The starting design was a 70-residue minibinder, two helices joined by a loop, set against the bromodomain of the Candida glabrata histone acetyltransferase GCN5.

Target sequence: PKRGPHYAAIQNILVELQNHAAAWPFLRPVNKEEVPDYYEFIKEPMDLSTMELKLENNKYEKMEEFIYDARLVCNNCRLYNGENTSYYKYANRLEKFFNNKVKEI

Starting binder: GPSRAELRRQLRESQAIVAEVSAELDVITNRKERDLGGFLTPEDGAEVQAKFSRLRKAHLVIRLAKKQLA

Backbone model:
């Protein structure tokens, strides 16, 4: 199937997000068995592996859809976790990196 | 199941693991974020994932112990 017009740009940014030092908490979906109440609090779960699957399935027709998901990863983390946790800080660091990459487009 | 005393011991032990492992992960994360490229090597990645697994297990123990002690 044909790739969308933003595939290469999104793929480059997504690979850099996945490899960022602060990304490790966000690489895979939150496991309900490890965090039983997570999906009661978070109604739009998102993670970097799901974003990769969406990209490969041509689900990102517009750049704004990709940006929405990237922000959702960080926002969900800050909503679920307290301000003083390492996860909250990593979300802030990852989103700062992401914002810089988006500005460079 | 476990006595209340044993649940409190598990809680204390797991809270100590969380504190220790979280600090170790912070050191690794902060060091690599400052370096050129800002990315983990495969060796560092494996170390981080092993520590994250320990952290997730400790958090689950804490959660279950608090529920049973409530």
């Amino acid at each position: 199937p044909k790739r969308g017009p933003h595939y290469a740009a999104i793929q480059n940014i997504l690979v850099e997000l996945q490899n960022h030092a602060a990304a490790w908490p966000f690489l895979r979906p939150v496991n309900k068995e490890e965090v039983p109440d997570y999906y009661e609090f978070i109604k739009e779960p998102m993670d970097l592996s799901t974003m990769e699957l969406k990209l490969e399935n041509n689900k990102y027709e517009k750049m704004e859809e990709f940006i929405y998901d990237a922000r959702l990863v960080c926002n969900n983390c800050r909503l679920y976790n307290g301000e003083n946790t390492s996860y909250y800080k990593y979300a802030n660091r990852l989103e700062k990196f992401f914002n810089n990459k988006v500005k460079e487009i | 199941g476990p006595s209340r005393a044993e649940l409190r011991r598990q809680l204390r032990e797991s809270q100590a693991i969380v504190a220790e492992v979280s600090a170790e992960l912070d050191v690794i994360t902060n060091r690599k974020e400052r370096d050129l490229g800002g990315f983990l090597t495969p060796e560092d990645g494996a170390e981080v994932q092993a520590k994250f697994s320990r952290l997730r297990k400790a958090h689950l123990v804490i959660r279950l112990a608090k529920k049973q002690l409530a």

All structures and binding outcomes here were computed, with nothing measured at the bench. The binder's Leu25, Thr29, Val48 and Phe52 gathered around the target's Trp24. Polar side chains on the first helix reached the target's Ser86, Tyr90 and Arg93, the loop lay beside target residues 16 to 21, and the second helix extended toward the target's Glu34 and Pro36. Every mutation below was made in the binder.

The L40F candidate was predicted to perform on a par with the starting design. In the binder's loop, Leu40 rested against the target's Ala21. Phenylalanine kept that contact, reached the target's Trp24 and made a backbone hydrogen bond with its Asn19. These additions brought no clear benefit, so the start remained the current lead.

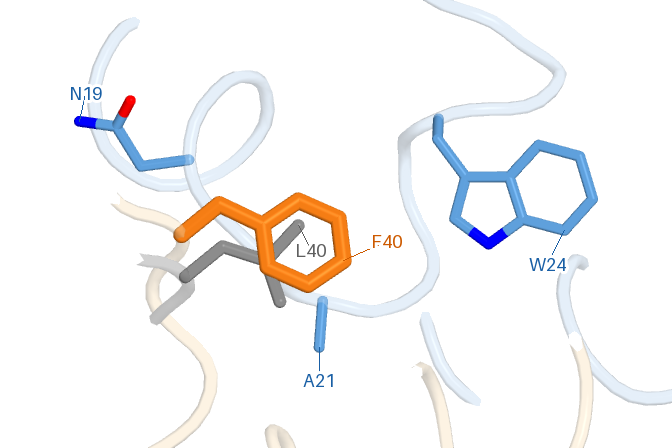
L40F, with the old side chain in gray, the new one in orange, and the target's Asn19, Ala21 and Trp24 in blue. Throughout, dashed lines are the polar contacts of just the one model drawn; only those that persist from model to model count as bonds in the text.

In the model, R56Q left the interface about as strong as before. Arg56, on the second helix, formed a salt bridge with the target's Glu34. Glutamine still touched that residue without pairing charges, suggesting that the bridge contributed little. Arginine stayed.

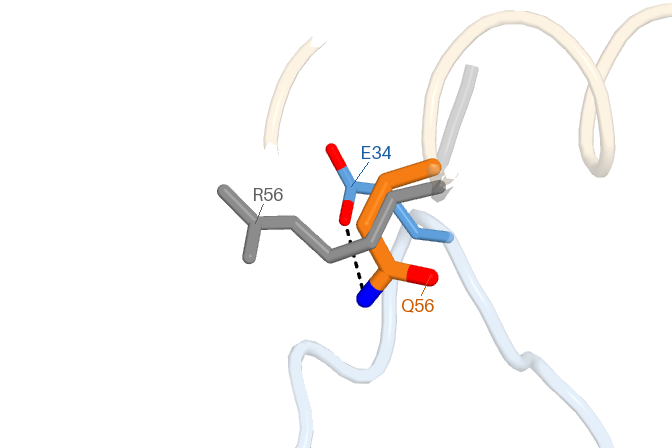
R56Q beside the target's Glu34.

With F52W, predicted binding was weaker than the current lead's. Phe52, on the second helix, nestled among the target's Trp24, Pro25 and Tyr87. The tryptophan version could not be placed reliably, perhaps because its double ring was too large for that space.

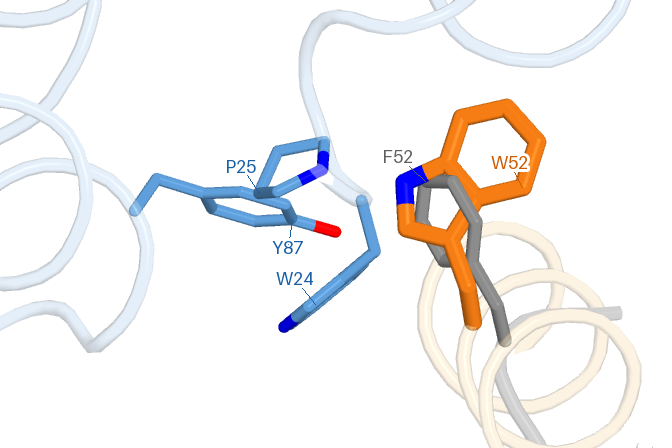
F52W among the target's Trp24, Pro25 and Tyr87.

L25I was predicted to favor complex formation strongly, and it became the current lead. Both side chains met the target's Trp24 from the first helix, but the surroundings shifted. The binder's Gln49 gained a hydrogen bond to the Trp24 backbone and contact with the target's Leu27. Binder Thr29 moved its hydrogen bond from target Trp24 to Tyr90 and left Ala22, while binder Asp26 lost its bond to target Ser86. Isoleucine branches closer to the backbone, which may have seated both helices better.

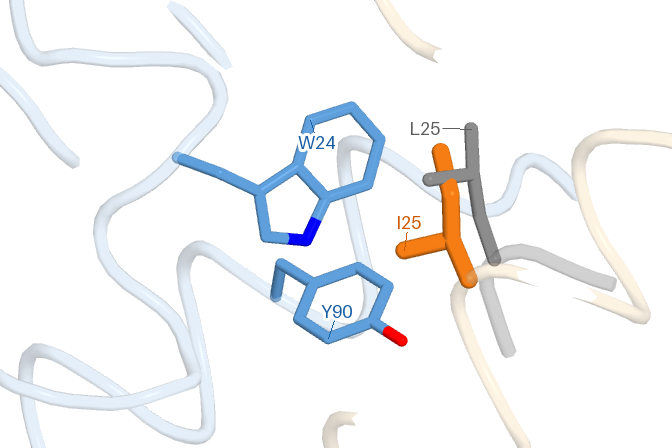
L25I with the target's Trp24 and Tyr90.

The T29Y candidate fared far worse than the current lead in the prediction. Thr29, on the first helix, fitted against the target's Ala21 and Tyr90 and hydrogen-bonded to the latter. With tyrosine, no dependable arrangement emerged, plausibly because a large ring could not fit where threonine had.

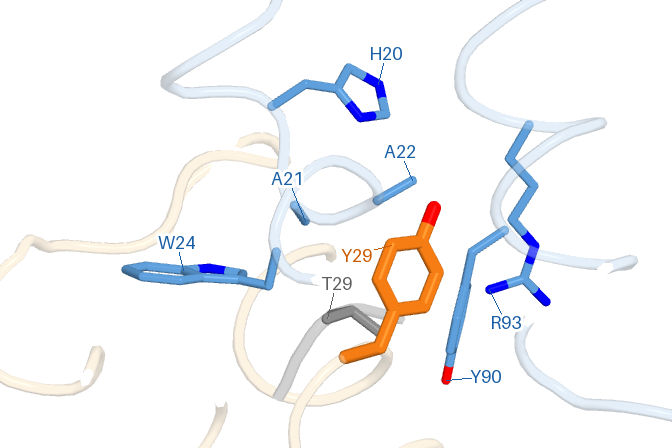
T29Y near the target's Ala21, Trp24, Tyr90 and Arg93.

F39K greatly weakened the modelled interface. From the loop, Phe39 lay against the target's Glu16, Asn19, His20 and Phe97. Lysine left the binder's placement uncertain, and a flexible, charged chain was probably a poor substitute for a broad nonpolar ring.

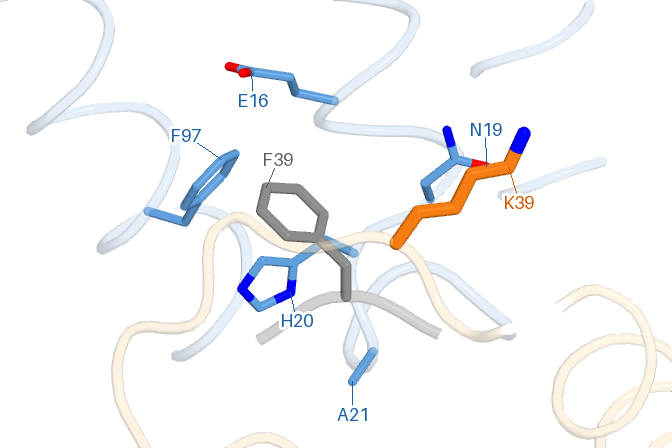
F39K laid onto the earlier design's pose, with the target's Glu16, Asn19, His20 and Phe97.

Expected binding for Q49M fell far below that of the current lead. Gln49, on the second helix, hydrogen-bonded to the backbone of the target's Trp24 and touched its Leu27. Methionine lacks the amide for that bond, but the complex was too uncertain to show whether this caused the drop.

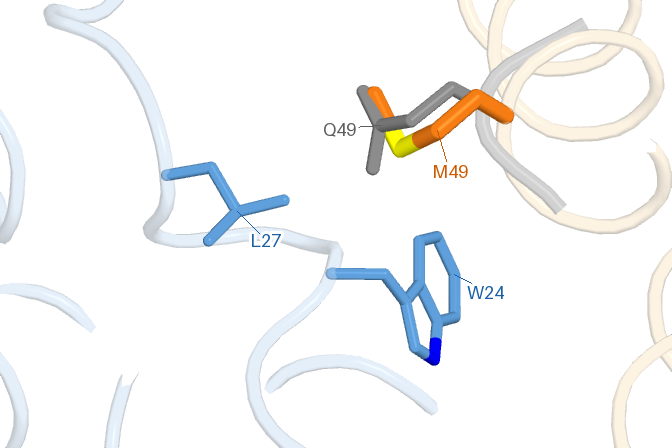
Q49M beside the target's Trp24 and Leu27.

R63Y favored complex formation in the model and joined L25I in the current lead. Late in the second helix, Arg63 had been touching the target's Val35. Tyrosine instead lay against its Pro36 and Asp37, and the binder's Leu60 also reached that proline. Aromatic rings often stack well on proline, a plausible source of the gain.

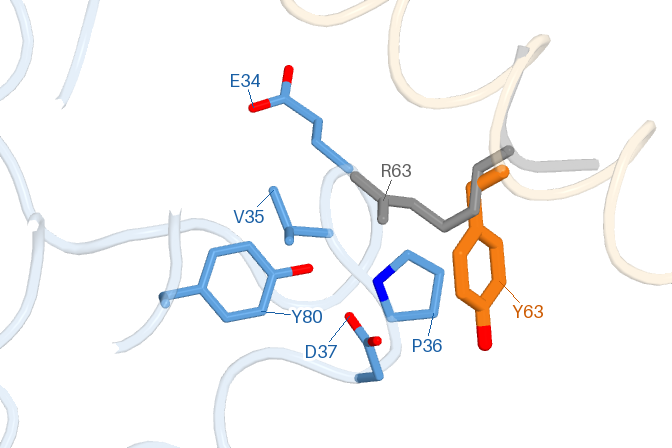
R63Y with the target's Val35, Pro36 and Asp37.

The L55E form was predicted to perform far worse than the current lead. Leu55, on the second helix, leaned on the target's Trp24. Glutamate traded that for a hydrogen bond to the target's Tyr87, and binder Gln49 lost contact with target Leu27. The new bond apparently could not offset replacing nonpolar packing with a charge.

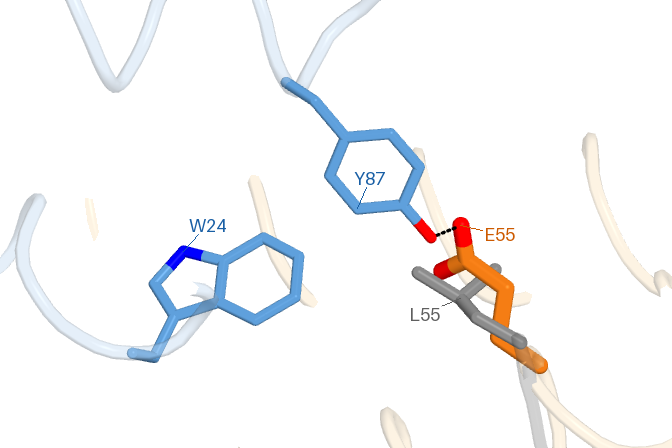
L55E with the target's Trp24 and Tyr87.

According to the model, F52V sharply weakened the interface. Valine kept the target's Trp24 but no longer reached its Pro25 or Tyr87. The binder's Gln49 also let go of target Trp24 and Leu27, and binder His59 stopped resting against Tyr87. Together with F52W, this suggested a space sized for phenylalanine.

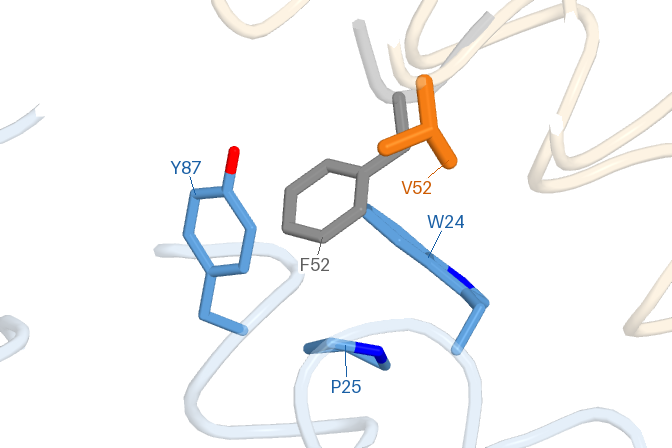
F52V among the target's Trp24, Pro25 and Tyr87.

For L40Y, computed binding was far poorer than the current lead's. Tyrosine retained leucine's backbone bond to the target's Asn19 and contact with its Ala21, adding a hydrogen bond to the Ala21 backbone and contact with Trp24. Meanwhile, binder Thr29 lost its bond to target Tyr90. Since phenylalanine had been tolerated in the starting design, accommodating the hydroxyl may have been costly, though the two backgrounds differed.

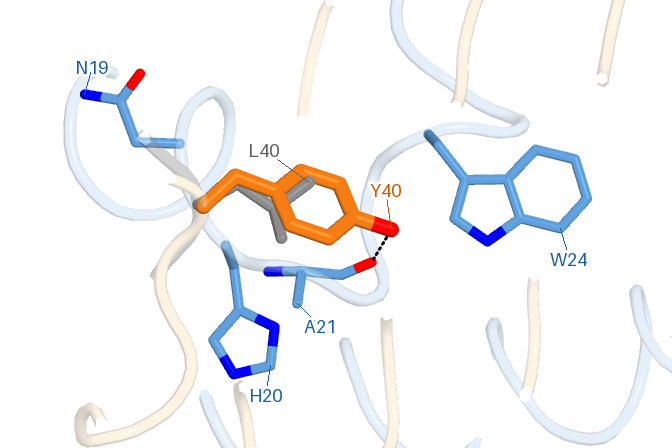
L40Y beside the target's Asn19, Ala21 and Trp24.

K32A was expected to favor complex formation, and the current lead became L25I/K32A/R63Y. At this first-helix position, lysine and alanine both merely grazed the target's Ala21, so the contacts did not explain the gain. Alanine's preference for helices is one possibility.

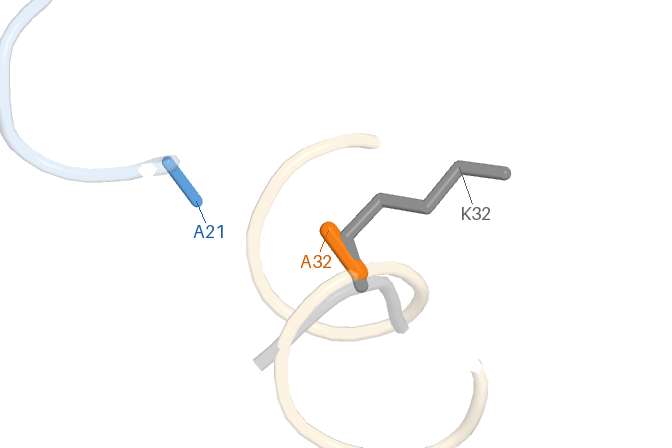
K32A near the target's Ala21.

The E33S candidate came out level with the current lead in the prediction and was not kept. Glu33, on the first helix, had paired with the target's Arg93 at the start but now only brushed its His20. Serine made no lasting contact, and binder Asn30 lost its hydrogen bond to Arg93, apparently at little cost.

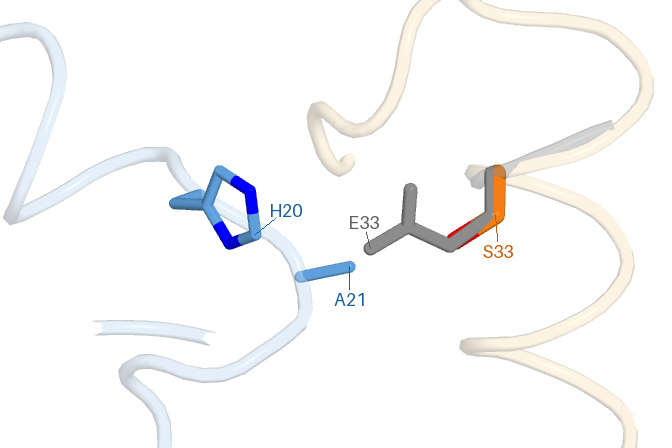
E33S near the target's His20 and Ala21.

I25S weakened the computed interface. Serine still touched the target's Trp24, and several starting contacts returned: binder Asp26, Thr29 and Glu33 bonded to target Ser86, Trp24 and Arg93, respectively. In exchange, binder Asp26 lost its salt bridge to target Lys89, and binder Thr29 and Leu40 lost their bonds to target Tyr90 and Asn19. Isoleucine's shape seemed to support a seating that neither leucine nor serine held.

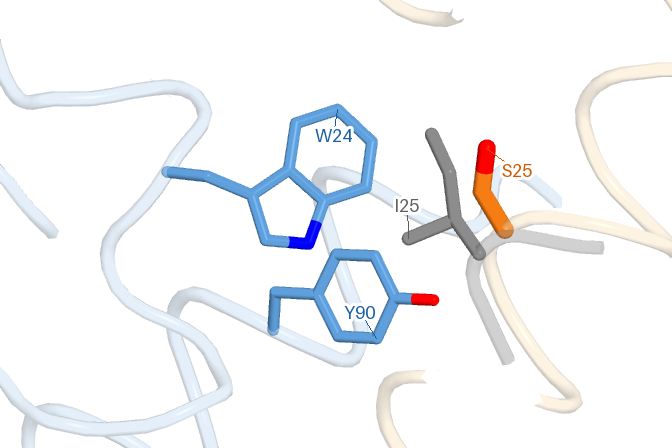
I25S with the target's Trp24 and Tyr90.

Predicted binding for Q49W roughly equalled the current lead's, so glutamine stayed. Tryptophan gave up the hydrogen bond to the target's Trp24 backbone but spread across its Leu27 and Arg28. The broad ring may have compensated in a way that methionine could not.

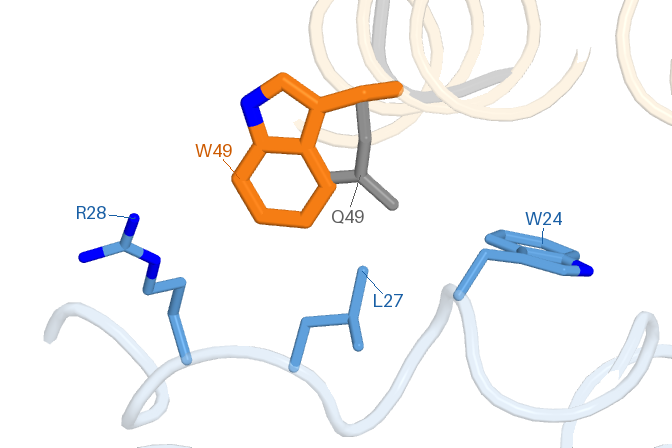
Q49W beside the target's Trp24, Leu27 and Arg28.

L55R was predicted to disfavor complex formation. Arginine gave up leucine's contact with the target's Trp24 to touch and hydrogen-bond with its Tyr87, while the binder's His59 lost both of those interactions with Tyr87. With either charge faring worse at position 55, nonpolar packing was probably what mattered.

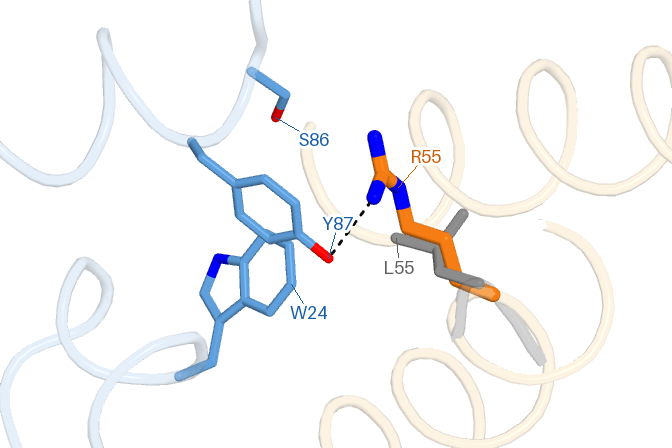
L55R with the target's Trp24, Ser86 and Tyr87.

The best design overall was L25I/K32A/R63Y, with a confidently modelled interface and far better predicted binding than the start.

Final binder: GPSRAELRRQLRESQAIVAEVSAEIDVITNRAERDLGGFLTPEDGAEVQAKFSRLRKAHLVIYLAKKQLA

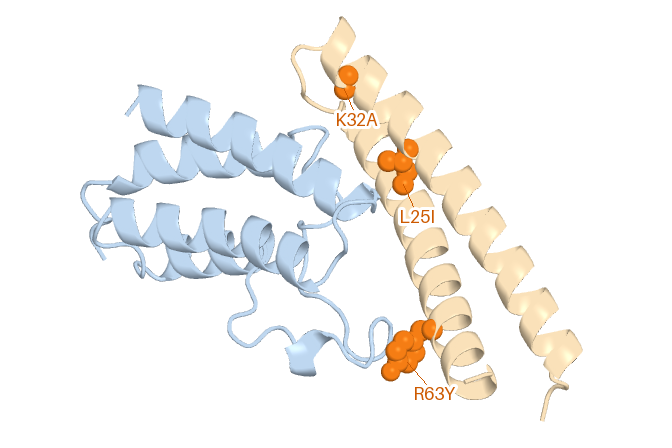
The final complex, with the target in pale blue, the binder in pale orange and the L25I/K32A/R63Y side chains as orange spheres.

For this target, the predictions favored a close nonpolar fit around its Trp24, supplied by the binder's Ile25, Val48, Phe52 and Leu55. They also favored a compact Thr29 against the target's Tyr90, an aromatic Phe39 beside its His20 and Phe97, and an aromatic Tyr63 on its Pro36. Binder position 49 accepted either glutamine's hydrogen bond or tryptophan's broad surface, position 32 preferred alanine to lysine, and the charges at 33 and 56 each appeared dispensable.

The binder changes to avoid, by the same predictions, were serine at 25, a bulky ring at 29, lysine at 39, tyrosine at 40, methionine at 49, a larger or smaller side chain at 52, and either charge at 55. Side chains that fitted the target's aromatic and proline surfaces generally seemed to count for more than extra hydrogen bonds.